Engineer: The target is N(4)-acetylcytidine amidohydrolase from Vibrio vulnificus: MTAPTKMTFFSRFEADILAGKKTITIRDESEKDYQPGTTVEVSTLEEGRVFCQLKILSVEPIAFSELNEFHAEQENMTLATLKEVIQEIYPGIEQLYVIQYQRV

The starting nanobody, numbered sequentially along its chain: QVQLVETGGGLVQPGGSLRLSCTASGFTVSKSAMYWVRQAPGKGLEWLSGIMRVFDDGSYARSVKGRFTISRDNAKNTLYLQMNSLQPDDTAVYFCVKLDLKIGRPEKYFYWGQGTQVTVSS

Predicted complex (target, then binder):
Amino acid sequence: MTAPTKMTFFSRFEADILAGKKTITIRDESEKDYQPGTTVEVSTLEEGRVFCQLKILSVEPIAFSELNEFHAEQENMTLATLKEVIQEIYPGIEQLYVIQYQRV
Amino acid sequence: QVQLVETGGGLVQPGGSLRLSCTASGFTVSKSAMYWVRQAPGKGLEWLSGIMRVFDDGSYARSVKGRFTISRDNAKNTLYLQMNSLQPDDTAVYFCVKLDLKIGRPEKYFYWGQGTQVTVSS
Repeated sequence: MTAPTKMTFFSRFEADILAGKKTITIRDESEKDYQPGTTVEVSTLEEGRVFCQLKILSVEPIAFSELNEFHAEQENMTLATLKEVIQEIYPGIEQLYVIQYQRV
Repeated sequence: QVQLVETGGGLVQPGGSLRLSCTASGFTVSKSAMYWVRQAPGKGLEWLSGIMRVFDDGSYARSVKGRFTISRDNAKNTLYLQMNSLQPDDTAVYFCVKLDLKIGRPEKYFYWGQGTQVTVSS
């Protein structure tokens, strides 16, 4: 099997994911191999606690400079906050991947 | 060069409160992701709470949510854990941790303090 079957999120995002308010995640190259049509088991990063399953809808490359208000809406945050979160996790990153999902 | 020093542990009766402090040198707490973790006797590490640079509020493990509060004082470069309603099963060594969020799984913390003992006993 080459497609990942698990995905982790910081626990602070759990409520937004469960409520359908956060419908994308933006990751670096190490996590680009999710496969559209597959379902992943989702857990918190901090505790490893499984809290839902998500169906992967798409994986698309994007440059950091191309992030816009549409991505911010799908992340349920302002664009300024989104960019700051990405820079905290991935300092200096240029190439990202937008992973769209839905709760199953 | 990076140093974390925890203080404020001690012996407390059930239902009591303690505030732990973690004073940092060699980096800026307000610009870092910081966690509190604990290790009870004979047990593995348990993540309790965390705070990210971008957000002012904390995240909490379900076991401590509502009883513990993480905070920071940027002028003093210090992280705090306010612990209320303590019970015997909160007995542990408590650590503050600075981590790299890209690899910030609990088992891969970058910098640790020495720990401070908290004992909850009648």

Analyst: However plausible they look, the structures and binding effects here are computed, not measured.

Engineer: I'm deciding whether to order the A33L, E107G mutant. Does it bind better or worse than the starting nanobody, our reference?

Analyst: Worse; predicted binding drops. In CDR1, A33 only grazes target E88, whereas leucine rests against target F10. Binder M52 also reaches F10, but binder L101 loses both F10 and E88. Position 107 in CDR3 has no stable contact either way. The exchange around F10 may be unfavorable here, though neither mutation can be blamed alone.

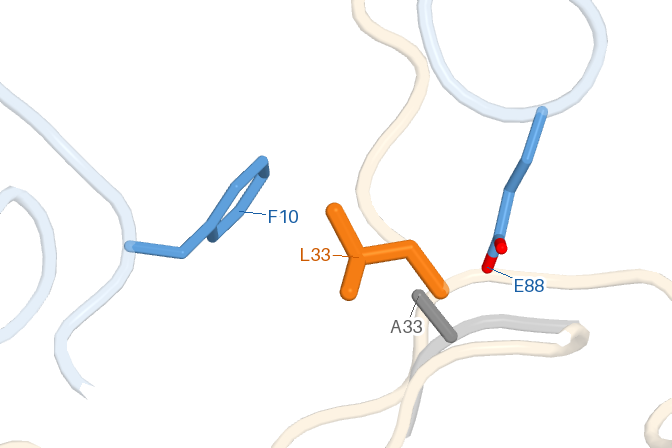
A33L near target F10 and E88, with the old side chain gray, the new one orange and target residues blue. These views use one predicted model apiece and draw its polar contacts as dashes; the text counts only contacts that most of the models share.

Engineer: My colleague thinks A33L, E107G and Y109E together bind more poorly than the reference. Is that true?

Analyst: Yes, the prediction agrees with your colleague. Binder L33 and M52 again meet target F10, while binder L101 gives up F10 and E88. Position 109 in CDR3 has no lasting contact as tyrosine or glutamate, and adding Y109E doesn't rescue the pair.

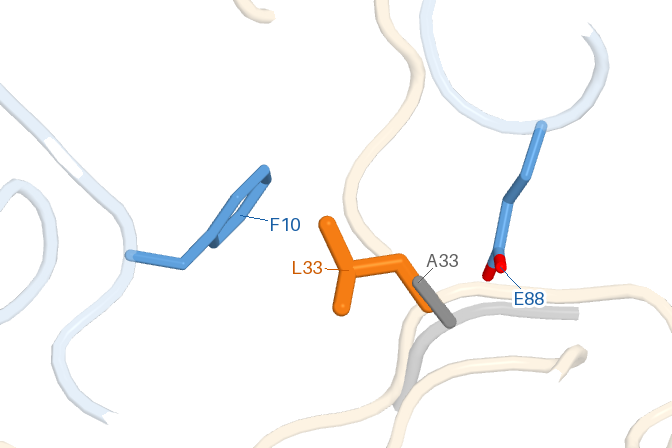
A33L beside target F10 and E88.

Engineer: I'm thinking about A33L with D100E. Worth it?

Analyst: Probably not; binding is predicted to fall. L33 lies against target F10 and E88, while position 100 in CDR3 stays unengaged. The binder shifts, bringing its M52 onto target F10, I103 onto target Y90 and K108 onto target L45. Its R62 leaves target R49, and its L101 leaves target E88. These mixed changes don't readily explain the decline.

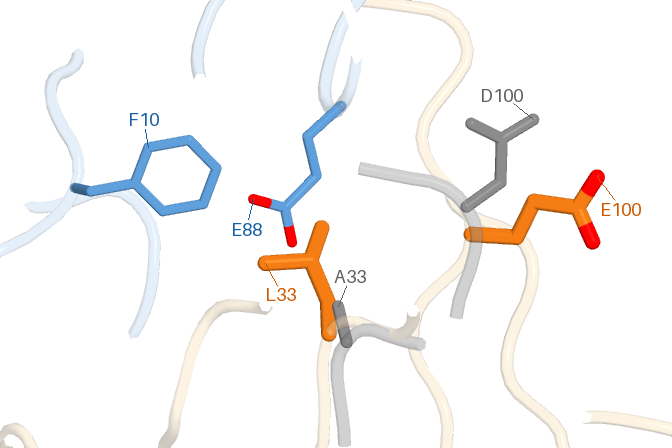
A33L and D100E, with target F10 and E88.

Engineer: Which better describes the P106K, F110L mutant: stronger than the reference, or weaker?

Analyst: Stronger, as modelled, so it becomes the reference. In CDR3, P106 sits against target E46, whereas lysine just brushes target S30. Position 110 makes no stable contact before or after. The binder repositions: its Y35 gains a hydrogen bond to E46, and its M52 moves from target E88 to F10 and R12. The backbones of binder R53 and V54 lose their hydrogen bonds to E88. The benefit may come from this new seating, but neither mutation is isolated.

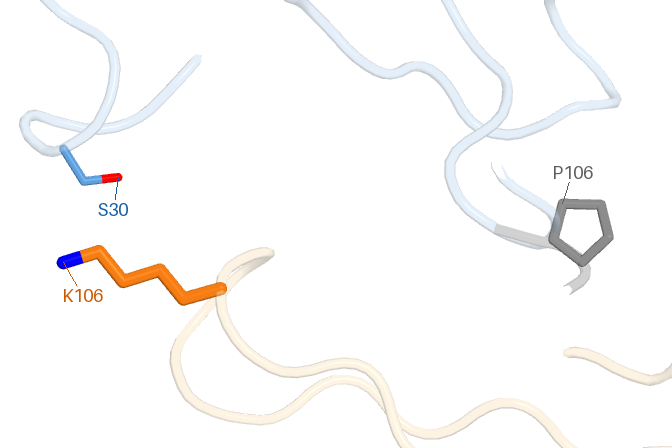
P106K near target S30, with the old binder laid onto the new pose.

Engineer: Before I order R53G with L99I, does it bind better or worse than that reference?

Analyst: Neither; predicted binding is about the same, and the reference stays. In CDR2, R53 leans on target E88, while glycine hydrogen-bonds to it through the backbone. In CDR3, L99 touches target F10 and L45, but isoleucine holds neither. As the pose moves, binder V54 regains E88 and binder L101 meets target I89, while binder Y35 and R105 lose hydrogen bonds to target E46 and T8, respectively. The gains and losses plausibly cancel.

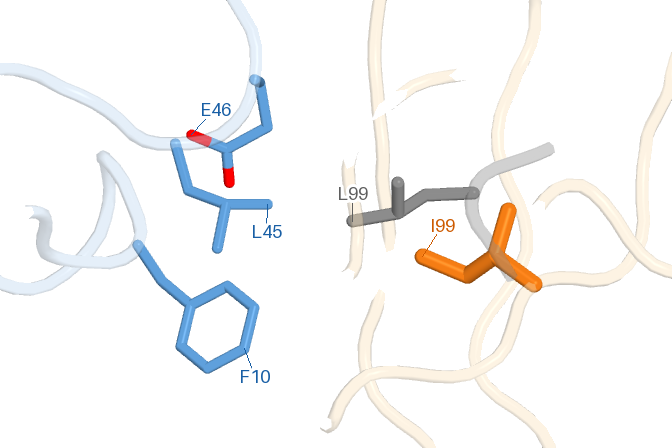
L99I with target F10, L45 and E46.

Engineer: My colleague expects Y35K with F55P to weaken binding. Do you agree?

Analyst: Yes, a large loss is predicted. Binder Y35 hydrogen-bonds to target E46, and F55 in CDR2 nestles among target R12, F13, T81 and V85. The mutant can't be placed reliably, so its contacts are unknown. Lysine could in principle pair with E46, but removing two aromatic rings, with proline also constraining the loop, probably costs too much packing.

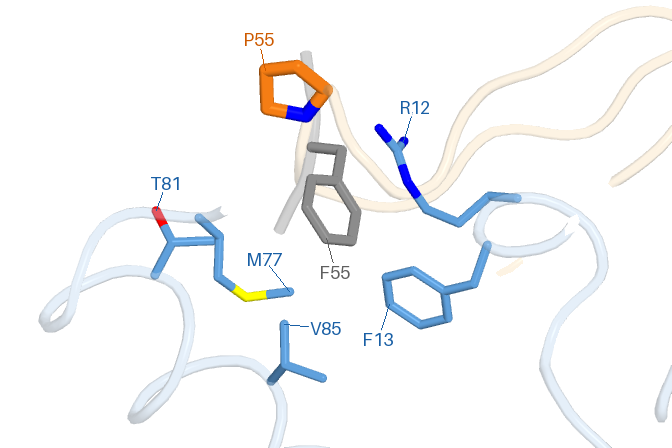
F55P laid onto the earlier design's pose, among target R12, F13, M77, T81 and V85.

Engineer: Would D57P with K108V be worthwhile?

Analyst: Probably not; binding is predicted to fall steeply. Binder D57 holds target R12 through a salt bridge and a backbone hydrogen bond, while binder K108 hydrogen-bonds to the backbone of target L45 and E46. No dependable arrangement emerges for the mutant. Proline lacks both the charge and a backbone NH, and valine's side chain can't donate hydrogen bonds, so either could be responsible.

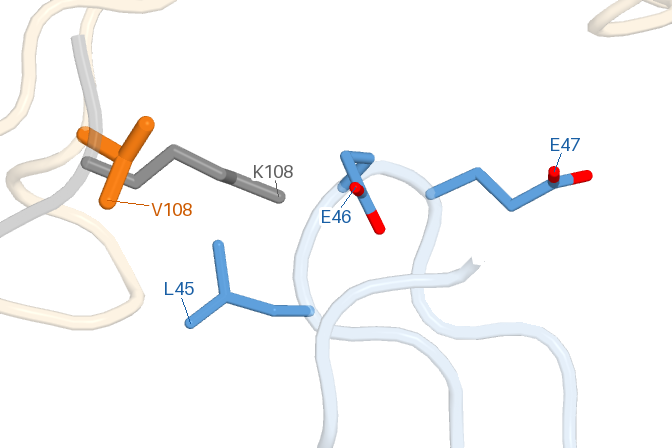
K108V laid onto the earlier design's pose, beside target L45, E46 and E47.

Engineer: Is the R105N, K108H mutant a stronger binder than the reference, or a weaker one?

Analyst: A much weaker one in the prediction, with no trustworthy placement. R105 in CDR3 forms a salt bridge with target E31, hydrogen-bonds to T8 and lies along R27, L45, I89 and Y90, despite R27's like charge. Asparagine is neutral and probably too short to span that site. Histidine may likewise miss the target backbone that K108 reaches.

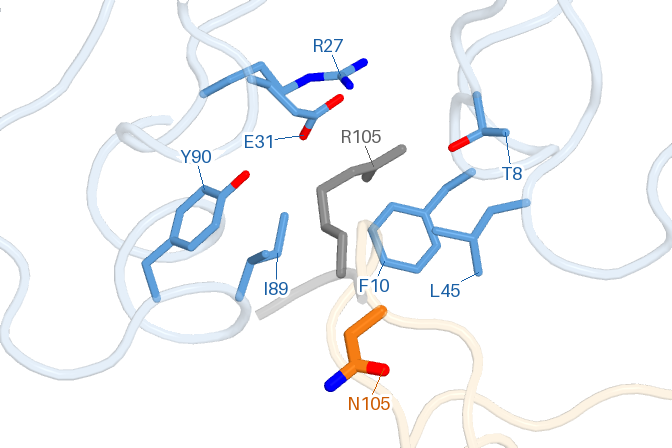
R105N laid onto the earlier design's pose, with target residues including T8, R27, E31 and Y90.

Engineer: I might order K31E, D100E and Y109E together. Better or worse?

Analyst: Better; predicted binding improves, and all three join the reference. Binder position 31 only skims target E88 either way, and positions 100 and 109 have no persistent partners. Binder L99 trades target F10 for E46, binder L101 gains target I89, and binder R105 and K108 stop packing against target L45. The contacts offer no clear explanation, though the more negative overall charge might contribute.

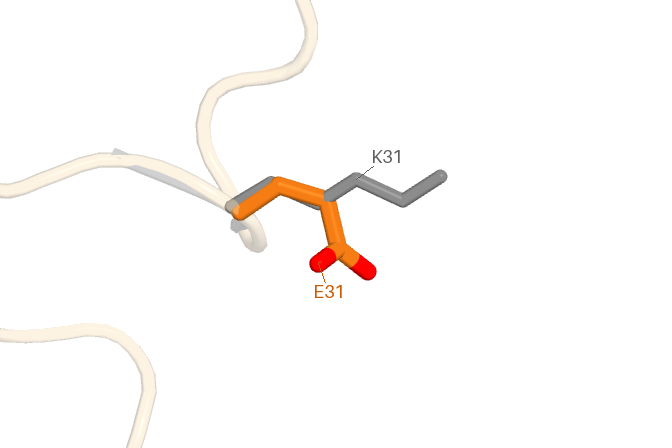
K31E, with no target residue close enough to be drawn.

Engineer: Is my colleague right that V54Y, L99Y and R105F together bind more poorly than this reference?

Analyst: Yes, far more poorly, as computed. Binder V54 fits against target T81, E84 and V85, and binder L99 against target L45 and E46. Tyrosines may crowd those spots, and phenylalanine can't reproduce R105's polar bonds to target T8 and E31. That remains inference, because the mutant's position is uncertain.

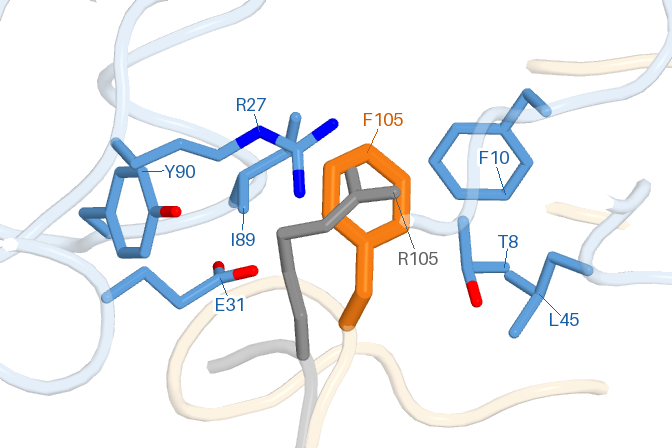
R105F with target residues including T8, R27, E31 and Y90.

Engineer: How about Y35F, S59D and L99R? Worth trying?

Analyst: Probably not; a large drop is expected, and the complex can't be modelled with confidence. Phenylalanine lacks the hydroxyl that Y35 offers target E46. Binder S59 touches target R12, and binder L99 touches target L45 and E46. Aspartate and arginine look complementary to those charges, but charged groups need suitable geometry to repay the cost of shedding water.

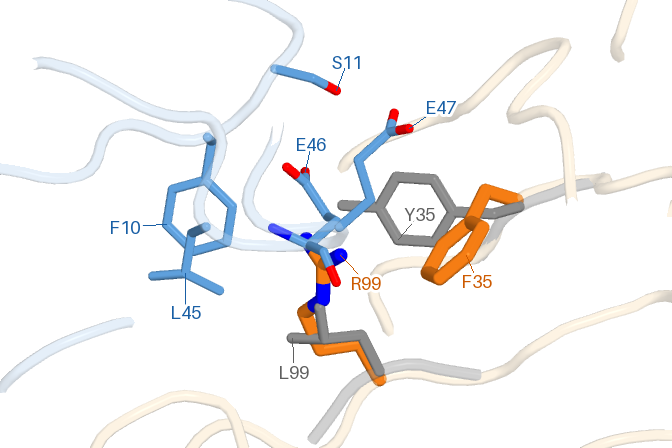
L99R and Y35F laid onto the earlier design's pose, near target F10, S11, L45, E46 and E47.

Engineer: Does E31K with R105G make the binder stronger or weaker?

Analyst: Much weaker, by prediction. Restoring lysine at binder position 31 loses only a glancing touch on target E88. Glycine at 105 scarcely reaches target I89 and gives up the arginine's bonds to target T8 and E31, which seems the likelier cause. A new hydrogen bond from binder K106 to target S30 doesn't compensate.

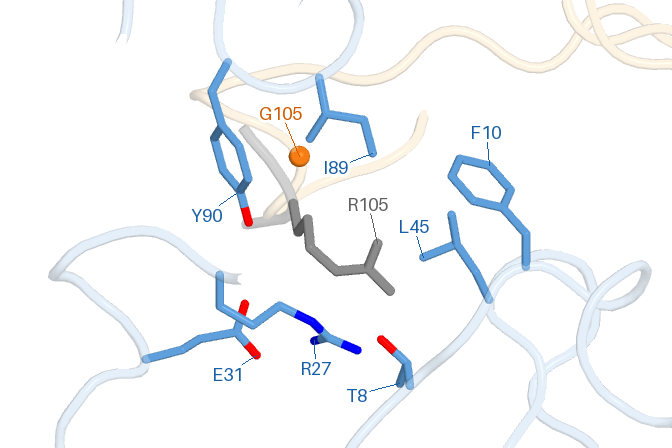
R105G with target residues including T8, E31 and I89.

Engineer: If I order D57Q with R105Y, should I expect better or worse binding?

Analyst: Worse; computed binding drops sharply, and the binder sits differently. Q57 lies against target R27 instead of pairing with target R12, while Y105 rests on target E84, having lost the arginine's partners. Each mutation removes a salt bridge, and the neutral replacements apparently can't hold the earlier arrangement.

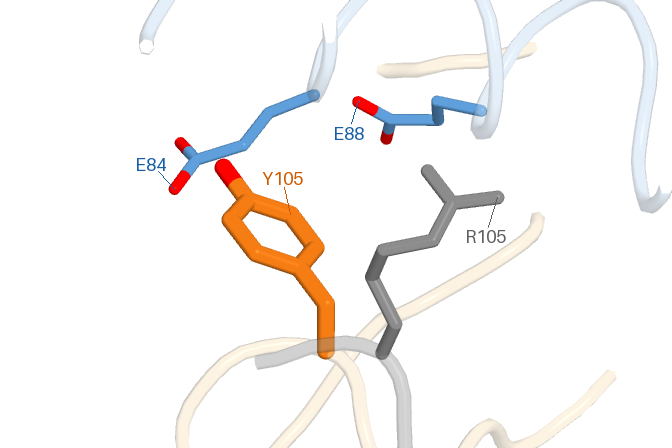
R105Y near target E84 and E88, with the old binder laid onto the new pose.

Engineer: My colleague suspects R105P with E107V is weaker than the reference. What's your opinion?

Analyst: The prediction backs your colleague by a wide margin. Of the arginine's partners, proline keeps only target Y90. Position 107, previously unengaged, now meets target L45, and binder G104 bonds backbone to backbone with target I89. However, binder R53 leaves target E88, binder L99 leaves target E46, and binder D57 loses its backbone bond to target R12. The additions seem too modest to offset those losses.

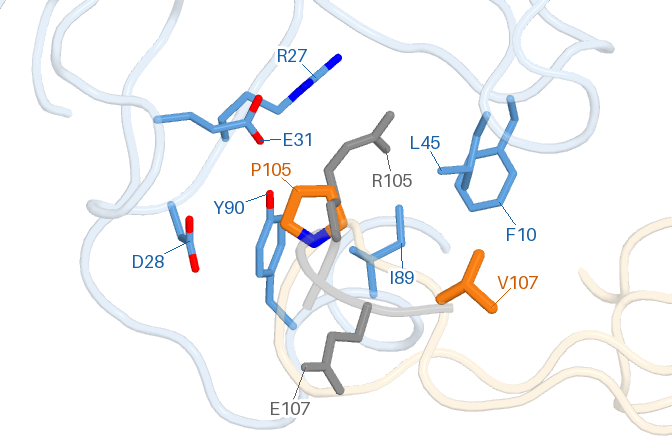
R105P and E107V with target residues including L45, I89 and Y90.

Engineer: I'm considering A33L with I103G. Worth it?

Analyst: Probably, yes. A gain is predicted, making this the reference. L33 reaches target F10 where alanine has no stable contact, and G103 grazes target D28 where isoleucine is unengaged. Binder M52 and the R53 backbone regain target E88, while binder R105 swaps a hydrogen bond to target T8's backbone for one to Y90. Since the earlier A33L mutants fare worse, leucine may need these surroundings, or glycine's flexibility may supply the benefit.

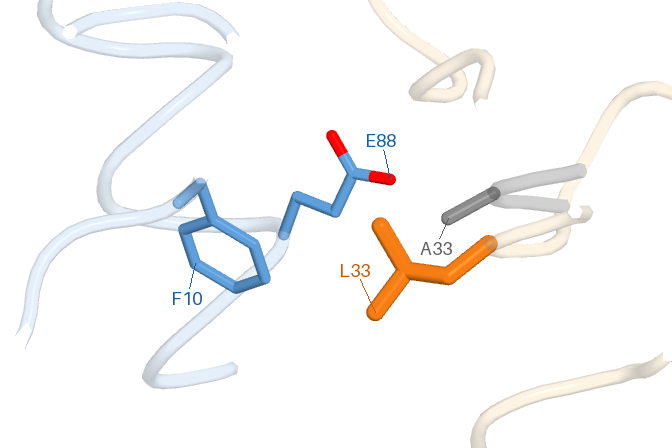
A33L alongside target F10 and E88.

Engineer: Which describes F55V with G104R: stronger or weaker?

Analyst: Far weaker, as predicted, with no reliable binding position. Valine probably can't fill the space F55 occupies among target R12, F13, T81 and V85. Binder G104 lightly touches target I89 and Y90, where arginine might crowd the interface or distort CDR3. The two effects can't be separated.

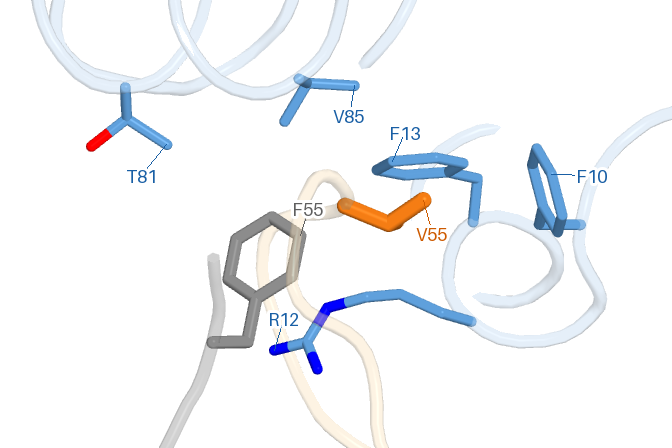
F55V laid onto the earlier design's pose, among target F10, R12, F13, T81 and V85.

Engineer: Which design is best overall?

Analyst: The one carrying K31E, A33L, D100E, I103G, P106K, Y109E and F110L. It is predicted to bind far better than the start, with a confidently modelled interface: QVQLVETGGGLVQPGGSLRLSCTASGFTVSESLMYWVRQAPGKGLEWLSGIMRVFDDGSYARSVKGRFTISRDNAKNTLYLQMNSLQPDDTAVYFCVKLELKGGRKEKELYWGQGTQVTVSS

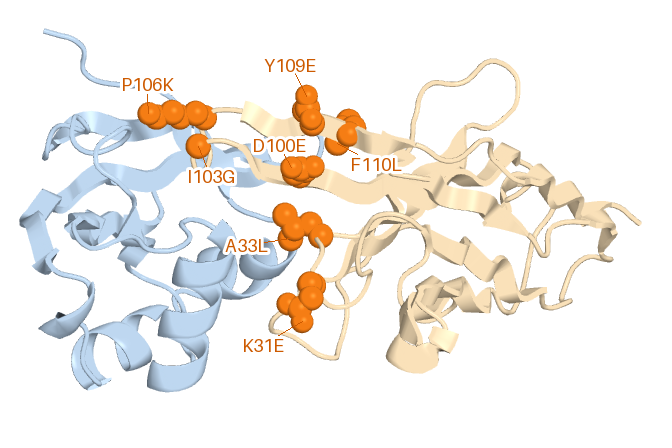
The whole final complex, with the target pale blue, the binder pale orange and side chains that differ from the start as orange spheres.

Engineer: What does this target want from a binder?

Analyst: The predictions favor hydrophobic packing flanked by polar anchors. Binder L33 and M52 cover target F10, while compact V54 and aromatic F55 meet the target helix around V85. Binder L99 and L101 lie against target L45 and I89, respectively, and framework W47 rests on target E46 and E47.

For the anchors, they favor tyrosine at binder position 35 for target E46, aspartate at 57 for target R12, lysine at 108 for the target backbone at L45 and E46, and arginine at 105 for target E31 and Y90.

They argue against replacing those anchors, shrinking F55, or adding bulk at binder positions 54, 99 and 104. Every mutant lacking R105 is predicted to fare far worse, although mutations always come in combinations, so individual roles remain inferred. The predicted gains all keep the anchors and alter residues with little or no target contact of their own.